User: I have an antibody Fv, with heavy and light variable domains, modelled against an acyl carrier protein from Bacillota. What is this target, and what does the site look like?
Target sequence: MEKFIKKQLSELLDMDIDNIKNDENLLDYGVNSMIIVQLYVCLQEEYRVHLEDKLDLYRNHISIEDIIREMKEGVKNHD
Starting design: VH: EVKLEESGGGLVQPGGSLKLSCAASGFDFSKYFMSWVRQTPDKRLELVAATSPDGSFTYYPDSVKGRFTISRDRAKNTLYLQMSSLKSEDTAMYYCTRLYTVKNAYFAYWGQGTLVTVSA VL: DIVMTQSQKFMSTSVGDRVTVTCKASQNVYGYLAWYQQKPGQSPKGLIYSASTRASGVPDRFIGSGSGTDFTLTISNVQSGDLAEYFCQQTLGVQMTFGAGTKLELK

Modelled complex:
């Protein structure tokens, strides 16, 4: 999951993100809500889950750890 | 050249319904977020609907949630806004919009608008 | 929701003047801020994105600046064609909230 997220972020941002720590705020790297939505669309397709509109895409801090946690919660709820 | 052309506006009674269309050309329609932005008579601008490139994600503000539905027809390169339970405060010019890019996000492209008037 | 406040509803100016339009966000929006110009009878037009980057074809006299919560659009050497309404917009959240606008009028 982590590798897939990093691959998608690298493509969406057109930059190397390998040095971004999993707990760093992605907002500091140009990750806005539209990029997060696009990432979640990719994750929903890859992991066969529905991330419902109750996901808080409206944040002042979001990290790779946060995205992984949200995905693990979404997978449990669909299984 | 990116071109967006809205249609379907008009006069409707409170509680009525209306469906707006936006014909898109000059870009790969399937690759972009598409949106509807309205401008009320007092000139305020409000995003009223947005959808992801594949249509799987939608956003609505609380002011229209449950009453408005955004959809797209990729074969026709057309964006829609289905409006129901219309109120006088929904009176506005409705614009079809596209972002420049998700990385450099702003509404770079606007149609000419279509006027919706909700009046008793 | 992020609220965008343009405290000046109207500003009077003359051709050749320098004017500054302000915009304040209710929370940190980093540099995710756009400015639009709207002339009477026209659709809004993008001027500035990412707080300070001019959209294609926008003259150098339009200068966006700021970060976090406090943003400005400065118009140097105002032209008659610059007499329009100006809106800021946060582009951090999916709400993409607009300010209420500032109308630039001739004295």
């Amino acid at each position: 999951m982590e590798k897939f997220i990093k691959k998608q972020l690298s493509e969406l941002l057109d930059m190397d993100i390998d040095n971004i720590k999993n707990d760093e705020n992605l907002l500091d790297y140009g990750v806005n809500s539209m990029i997060i939505v696009q990432l979640y669309v990719c994750l929903q397709e890859e992991y066969r889950v529905h991330l419902e509109d109750k996901l808080d895409l409206y944040r002042n801090h979001i990290s790779i750890e946060d995205i992984i946690r949200e995905m693990k919660e979404g997978v449990k709820n669909h299984d | 050249e990116v071109k967006l052309e809205e249609s379907g506006g008009g006069l409707v009674q409170p509680g009525g319904s209306l469906k707006l269309s936006c014909a898109a050309s000059g870009f790969d329609f399937s690759k972009y977020f598409m949106s509807w932005v309205r401008q009320t008579p007092d000139k305020r601008l409000e995003l009223v609907a947005a959808t992801s490139p594949d249509g799987s994600f939608t956003y609505y503000p609380d002011s229209v949630k449950g009453r408005f539905t955004i959809s797209r027809d990729r074969a026709k390169n057309t964006l829609y806004l289905q409006m129901s339970s219309l109120k006088s405060e929904d009176t506005a010019m409705y614009y079809c919009t596209r972002l420049y890019t998700v990385k450099n996000a702003y509404f770079a492209y606007w149609g000419q608008g279509t006027l919706v008037t909700v009046s008793a | 929701d992020i609220v965008m406040t343009q405290s000046q509803k109207f500003m009077s100016t003359s051709v050749g003047d320098r004017v500054t339009v302000t915009c304040k966000a209710s929370q940190n929006v980093y540099g995710y801020l756009a400015w639009y110009q709207q002339k009477p009878g026209q659709s809004p037009k993008g001027l500035i994105y990412s707080a300070s980057t001019r959209a294609s074809g926008v003259p150098d006299r339009f200068i966006g600046s700021g970060s976090g919560t406090d943003f400005t659009l400065t118009i140097s050497n105002v032209q008659s064609g610059d007499l329009a309404e100006y809106f800021c917009q946060q582009t951090l959240g999916v709400q993409m909230t607009f300010g209420a606008g500032t109308k630039l009028e001739l004295k």

Reply: The target is a small helical protein that carries growing acyl chains in fatty acid synthesis. The site is greasy at its centre, where helix residues L27, M34, I35, V37 and V41 lie near loop residues L55, L57 and Y58. Polar N25, N32, S33 and N60 and acidic D14, D28 and E45 are there too.

In the starting design, heavy F33 and heavy F57 cover M34, V37 and L57, while light Y30 and light Y32 sit by the loop that follows L27. Binder residues are counted straight along each chain. No laboratory measurement enters here: the structures and the effects on binding are all computational predictions.

User: Start with the light chain. What does the M96W edit do?

Reply: Light M96 packs against target M34. The mutant is less likely to bind, by the model. W96 still rests on M34, but light V94 loses its contact with S33. The larger ring may crowd its surroundings.

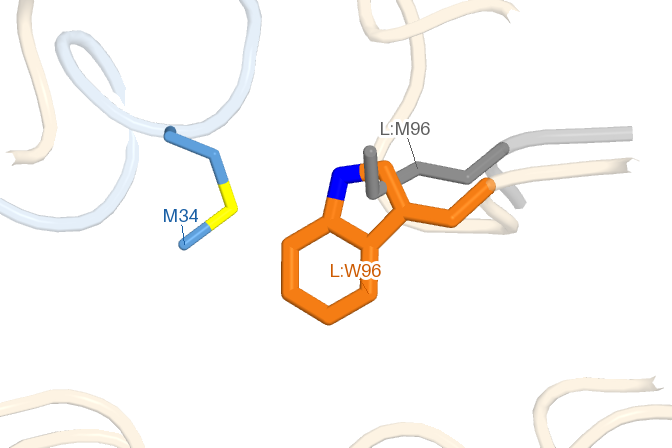
Light M96W beside target M34, with the old side chain in gray, the new one in orange and the target in blue. Throughout, dashed lines are the polar contacts of just the one model drawn; the text follows the consensus of the predictions, so the two can differ.

User: The reference is still the starting design, then. What about heavy K103W?

Reply: The side chain of heavy K103 hydrogen-bonds to the backbone of L13 and also packs on that residue. Replacing it brings a large predicted loss. The model finds no dependable placement for the mutant, so there are no new contacts to read. A bulky aromatic group is probably a poor stand-in for a long, charged chain here.

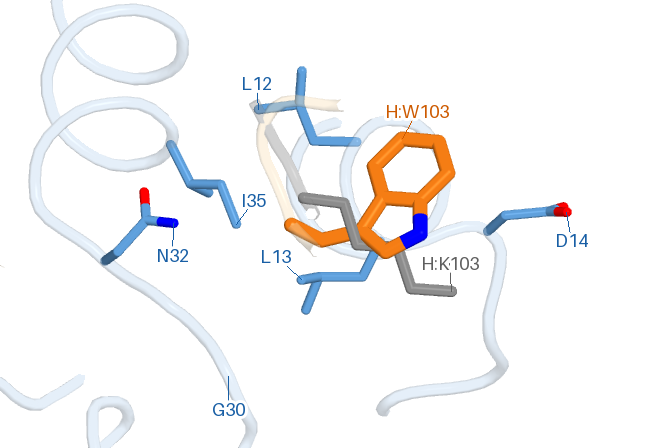
Heavy K103W and the surrounding target residues L12, L13, D14, G30, N32 and I35.

User: Next is a triple mutant on that same reference: heavy V102L/heavy A105V/light L92P.

Reply: Heavy V102 packs on M34 and I35, and its backbone hydrogen-bonds to N32. Heavy A105 only grazes N32 and M34. Light L92 packs on L27 and makes backbone hydrogen bonds to S33.

Together, the edits rank lower than the reference. L102 keeps N32 and M34 but swaps I35 for Q38, V105 grazes only N32, and P92 keeps S33 but leaves L27. Elsewhere, light M96 loses M34, and light Y32 loses its packing on N32 and its bond to the backbone of V31. Heavy L99 gains M34 and light V94 gains Y58, which seems too little to compensate. The blame can't be divided among the three.

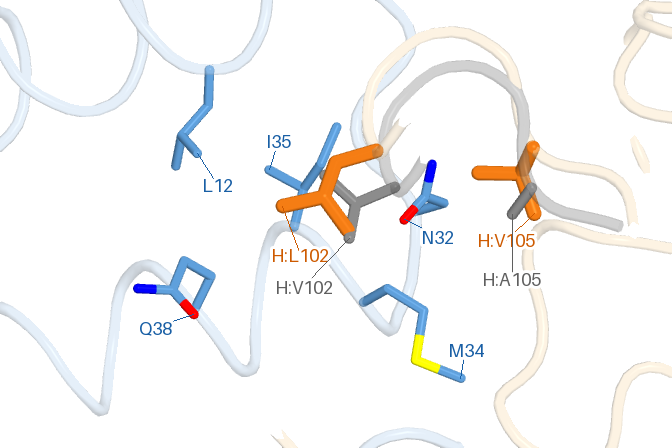
Heavy V102L and heavy A105V near target L12, N32, M34, I35 and Q38.

User: Still the starting design, so. Now heavy F57D?

Reply: Heavy F57 packs on V37 and L57, two greasy target residues. With aspartate there, the design is expected to be a much weaker binder, and no trustworthy pose remains. The likely reason is simple: a negative charge gains nothing from a greasy surface.

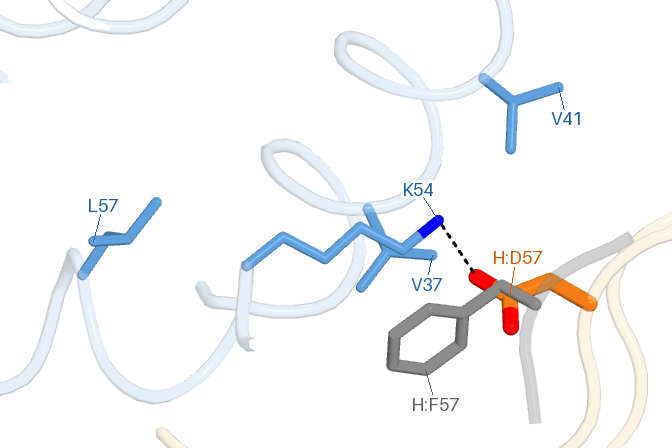
Heavy F57D with target residues V37, V41, K54 and L57.

User: And heavy D54N/heavy S56W/heavy L99I?

Reply: All three old residues sit at the fringe, D54 and S56 near V41 and L99 near M34. The mutant ranks level with the reference, which stays in place.

The new contacts look richer: N54 packs on V41, W56 spreads over Y40, V41, Q44, E52 and L55, and I99 packs on M34. Light L92 also gains N32. Yet light Y30 lets go of L27, and light Y32 loses its bonds to the backbones of L27 and V31. Perhaps what the heavy chain gains, the light chain gives back.

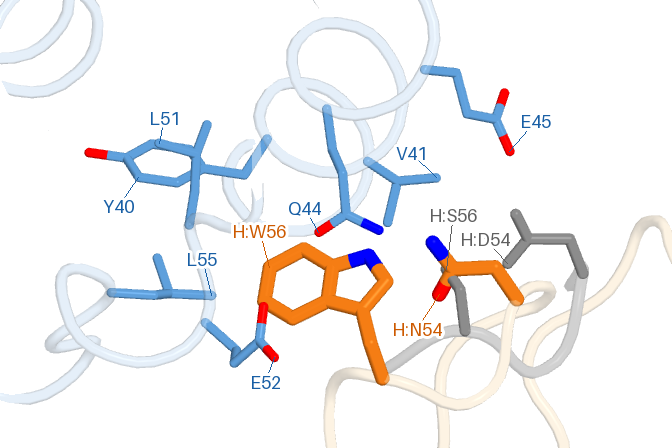
Heavy S56W and heavy D54N near target Y40, V41, Q44, E45, L51, E52 and L55.

User: What if heavy F33 becomes aspartate, F33D?

Reply: Heavy F33 packs on M34 and V37. The model predicts a large loss and no longer settles on a reliable pose. As with F57D, charge replaces an aromatic ring against greasy residues, which probably explains it.

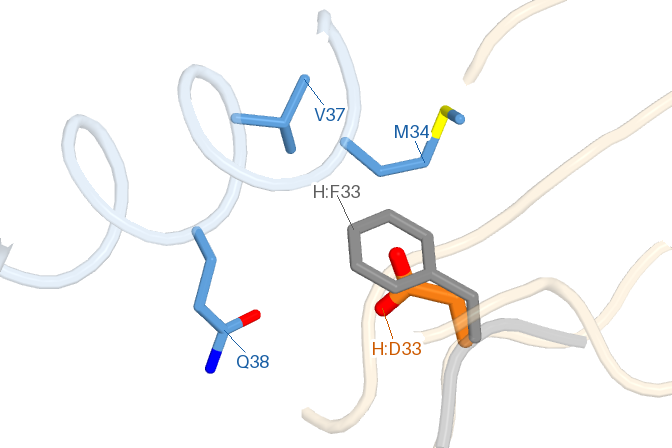
Heavy F33D, laid onto the earlier design's pose, with target M34, V37 and Q38.

User: Back to the light chain, then, with G93L on the unchanged reference.

Reply: Light G93 lies close to S33, M34 and Y58 without holding any of them firmly. The edit gives a predicted gain, and G93L is carried forward as the new reference.

L93 itself makes only light contact with S33, so its own contacts don't explain the result. Changes appear elsewhere: heavy D54 packs on V41, heavy L99 packs on M34, and the backbone of light T91 hydrogen-bonds to N32. Light Y32 loses its bond to the backbone of L27.

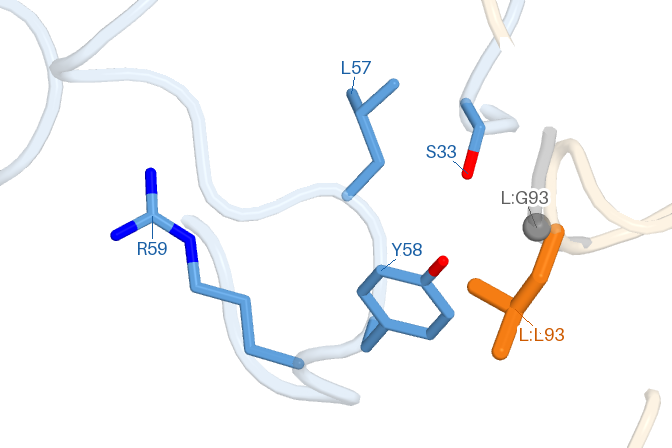
Light G93L with target residues S33, L57, Y58 and R59.

User: With leucine now in the reference, does a smaller greasy residue serve as well? Take light L93V.

Reply: L93 just brushes S33. With valine, the predicted binding is weaker, so leucine stays. V93 lightly touches S33 and L57, hardly a different picture, and the contacts don't account for the drop. Valine's smaller size is a possible cause, no more.

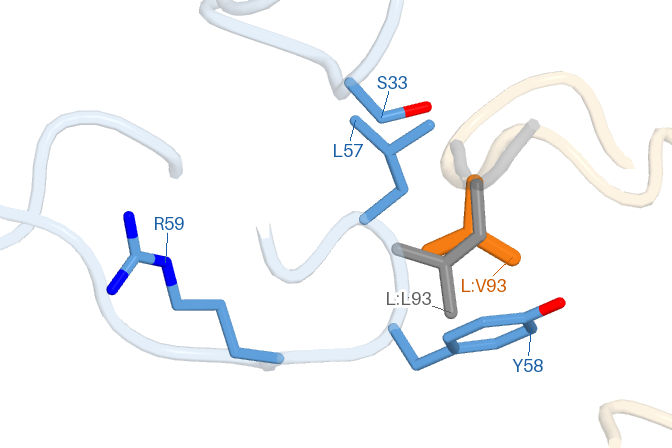
Light L93V with target residues S33, L57, Y58 and R59.

User: Now light Y32Q, which removes an aromatic ring.

Reply: In this reference, the side chain of light Y32 hydrogen-bonds to the backbone of G30 and packs on G30 and N32. The mutant is more likely to bind, by the model, and Y32Q joins G93L in the reference.

Q32 keeps the bond to G30's backbone, still packs on N32, and adds a hydrogen bond to N32. A polar amide plausibly suits this polar spot better than a ring does. Not every shift is favorable: heavy K103 trades its bond to L13's backbone for packing on D14, light T91 loses N32, and heavy D54 comes close to the like-charged E45.

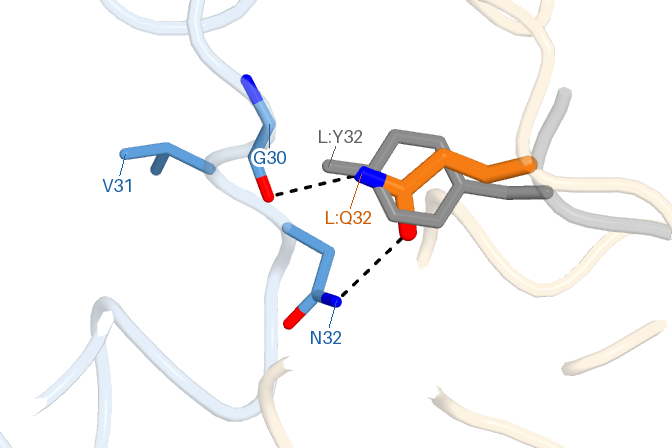
Light Y32Q with target residues G30, V31 and N32.

User: On that reference, try heavy S56T/heavy F57Y/light Y30R.

Reply: Heavy S56 skims V41 and E52, heavy F57 packs on V37, L55 and L57, and light Y30 packs on L27 and D28. The prediction is essentially unchanged, so none of these edits is kept.

R30 stays on L27, forms a salt bridge with D28 and hydrogen-bonds to N60. Light Q27 also bonds to N60, light V94 gains Y58, and heavy D54 is no longer close to E45. Y57 keeps V37 and L57 but drops L55, while T56 stays at the fringe. On paper this looks like an improvement, and the contacts don't say why the ranking stays flat.

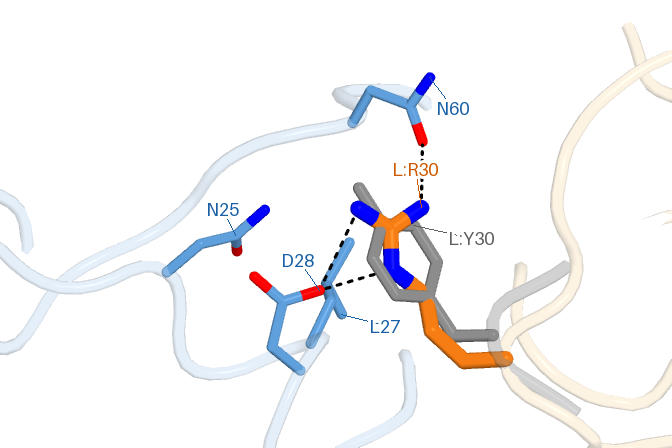
Light Y30R with target residues N25, L27, D28 and N60.

User: And heavy D54Y/light Q32S/light T91H?

Reply: Heavy D54 faces like-charged E45. Light Q32 holds N32 and the backbone of G30, and light T91 skims N32 and M34. The mutant ranks lower, and the reference stands.

Y54 and S32 find no lasting partner on the target, and H91 touches only N32, lightly. Heavy K103 recovers its bond to L13's backbone but leaves D14, heavy A105 gains M34, and light Y30 bonds to D28. Serine is probably too short to replace glutamine's contacts, though the three edits can't be told apart.

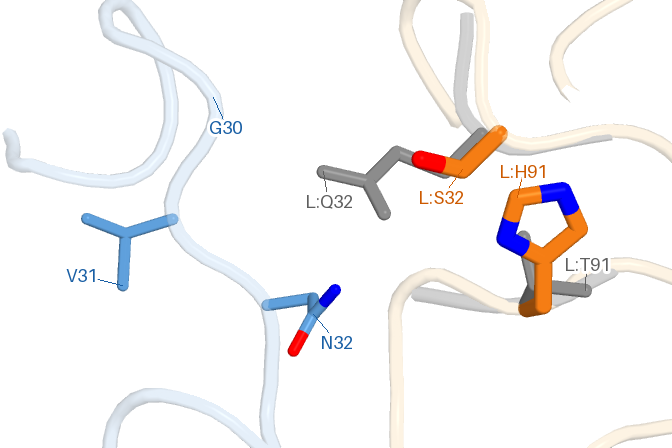
Light Q32S and light T91H with target residues G30, V31 and N32.

User: Then heavy P53L/heavy F57V/light T91L?

Reply: Heavy P53 packs on Q38, heavy F57 on V37, L55 and L57, and light T91 has only slight contact with N32 and M34. By the model, this mutant is neither better nor worse, and the reference doesn't change.

L53 still packs on Q38, L91 behaves like T91, and V57 keeps V37 and L55 but loses L57. Light Q32 and light L92 stop packing on N32. Keeping position 57 greasy may be what spares this mutant the collapse seen with aspartate.

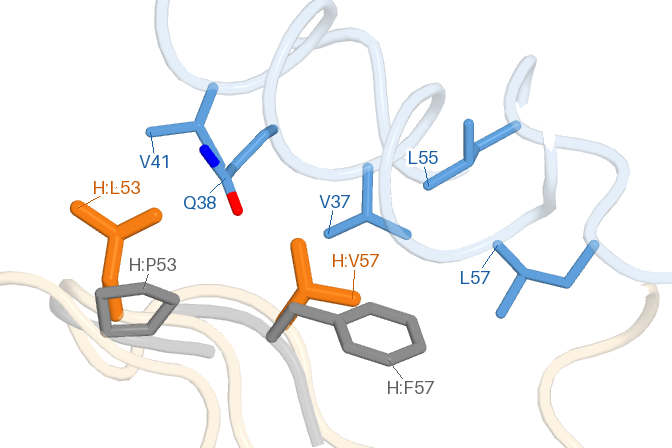
Heavy F57V and heavy P53L with target residues V37, Q38, V41, L55 and L57.

User: What about a run of neighbours, light L93G/light V94I/light Q95N?

Reply: In the current reference, L93 and Q95 pack on Y58, while V94 packs on L57 and its backbone hydrogen-bonds to S33. The edits leave the predicted binding about where it is, and they are dropped.

G93 and N95 have only faint contacts, so the packing on Y58 goes. I94 keeps its old contacts and adds M34. That larger side chain might offset the losses beside it, but no single edit is isolated.

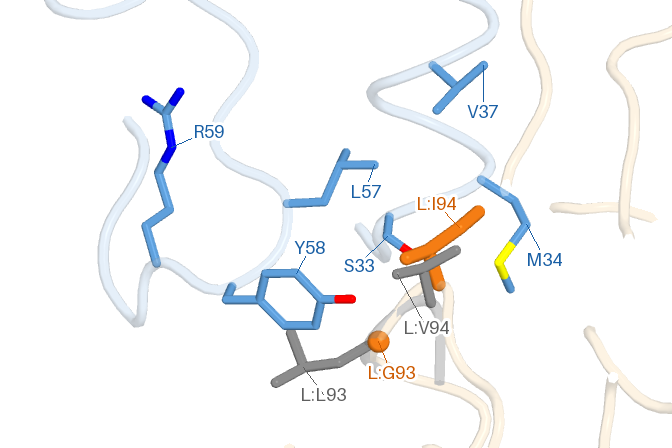
Light V94I and light L93G with target residues S33, M34, V37, L57, Y58 and R59.

User: Now V94I in different company: heavy S52N/heavy L99Y/light V94I.

Reply: Heavy S52 barely meets V37, heavy L99 packs on M34, and light V94 has the contacts just described. This set is expected to be a stronger binder, so all three edits enter the reference beside light G93L and light Y32Q.

N52 packs on V37 and hydrogen-bonds to Q38. Y99 stays on M34, where heavy A105 now packs too. I94 keeps L57 and the backbone bond to S33, and adds packing on S33. Heavy K103 gives up D14. A polar side chain facing Q38 and a larger greasy one by L57 are sensible reasons, but the gain belongs to the set.

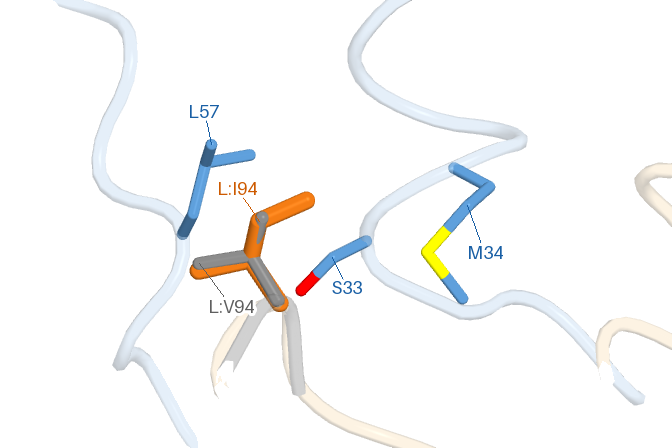
Light V94I with target residues S33, M34 and L57.

User: With those in place, how does heavy F33L/heavy K103D/light L93V fare?

Reply: Heavy F33 packs on M34, V37 and Q38. Heavy K103 packs on L13 and bonds to its backbone, and light L93 packs on Y58. The mutant falls far below the reference, with no pose firm enough to interpret. Reversing the charge at 103 is a likely contributor, but the contacts can't show how much each edit costs.

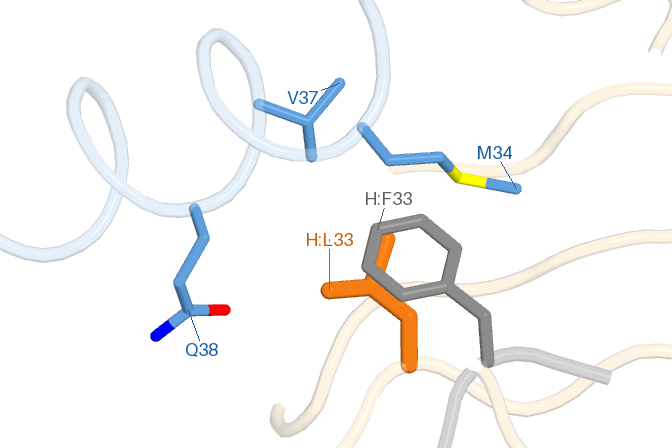
Heavy F33L with target residues M34, V37 and Q38.

User: And light Q27L, alone?

Reply: Light Q27 comes near N60 and little else. Its replacement makes no predicted difference, and the reference is kept. L27 has no stable contact with the target, so the position probably lies too far out to matter much.

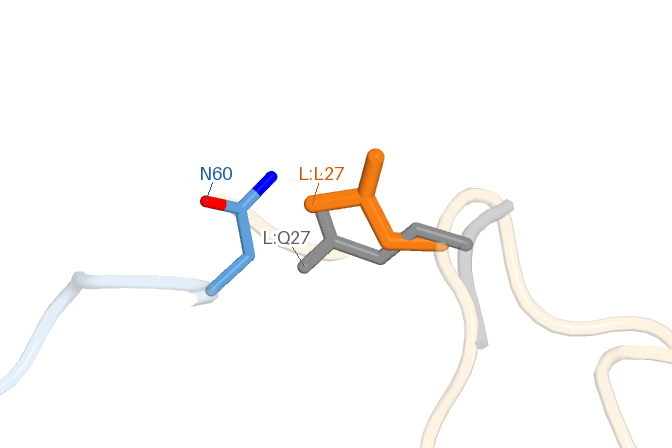
Light Q27L with target residue N60.

User: That was the last edit. Which design stands?

Reply: The reference does, with heavy S52N/heavy L99Y and light Y32Q/light G93L/light V94I. It shows a large predicted gain over the starting design, and its modelled interface is confident.
Final design: VH: EVKLEESGGGLVQPGGSLKLSCAASGFDFSKYFMSWVRQTPDKRLELVAATNPDGSFTYYPDSVKGRFTISRDRAKNTLYLQMSSLKSEDTAMYYCTRYYTVKNAYFAYWGQGTLVTVSA VL: DIVMTQSQKFMSTSVGDRVTVTCKASQNVYGQLAWYQQKPGQSPKGLIYSASTRASGVPDRFIGSGSGTDFTLTISNVQSGDLAEYFCQQTLLIQMTFGAGTKLELK

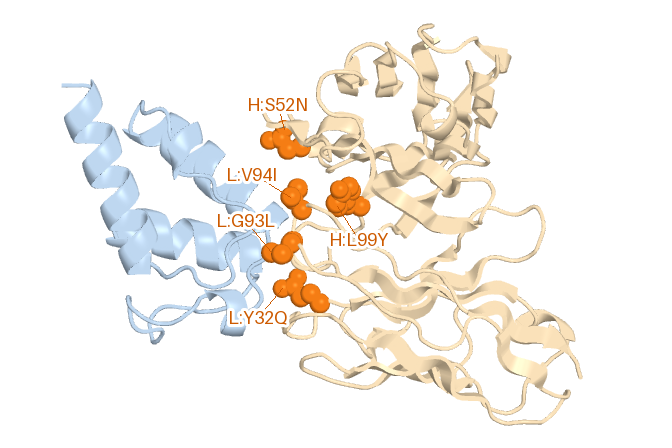
The whole final complex, with the target in pale blue, the binder in pale orange and the side chains that differ from the start as orange spheres.

User: So what does this target want from a binder?

Reply: The predictions favor greasy side chains over its greasy centre. Heavy 33 should be aromatic: aspartate fails badly there, and leucine is tried only within a failing set. Heavy 57 needs to be greasy but seems flexible, since tyrosine and valine both appear in sets that hold level, while aspartate fails. Light 96 favors methionine on M34 over tryptophan.

Heavy 103 favors lysine, whose side chain reaches L13's backbone. Tryptophan alone is very costly, and aspartate appears only in a set that collapses.

Around the polar loop, light 32 favors glutamine, which serves both G30 and N32. Tyrosine ranks lower, and serine belongs to a losing set. Light 93 favors leucine over glycine or valine in single edits, though glycine holds level when its neighbours change too. Asparagine at heavy 52, tyrosine at heavy 99 and isoleucine at light 94 are favored as a group, with their separate shares unknown.

What to avoid, above all, is a negative charge against M34, V37 or L57. Extra contacts at the rim, as with heavy S56W or light Y30R, are no assurance of a better prediction. Heavy D54 still sits near like-charged E45, and whether a different residue helps there remains open, because its replacements are never tested alone.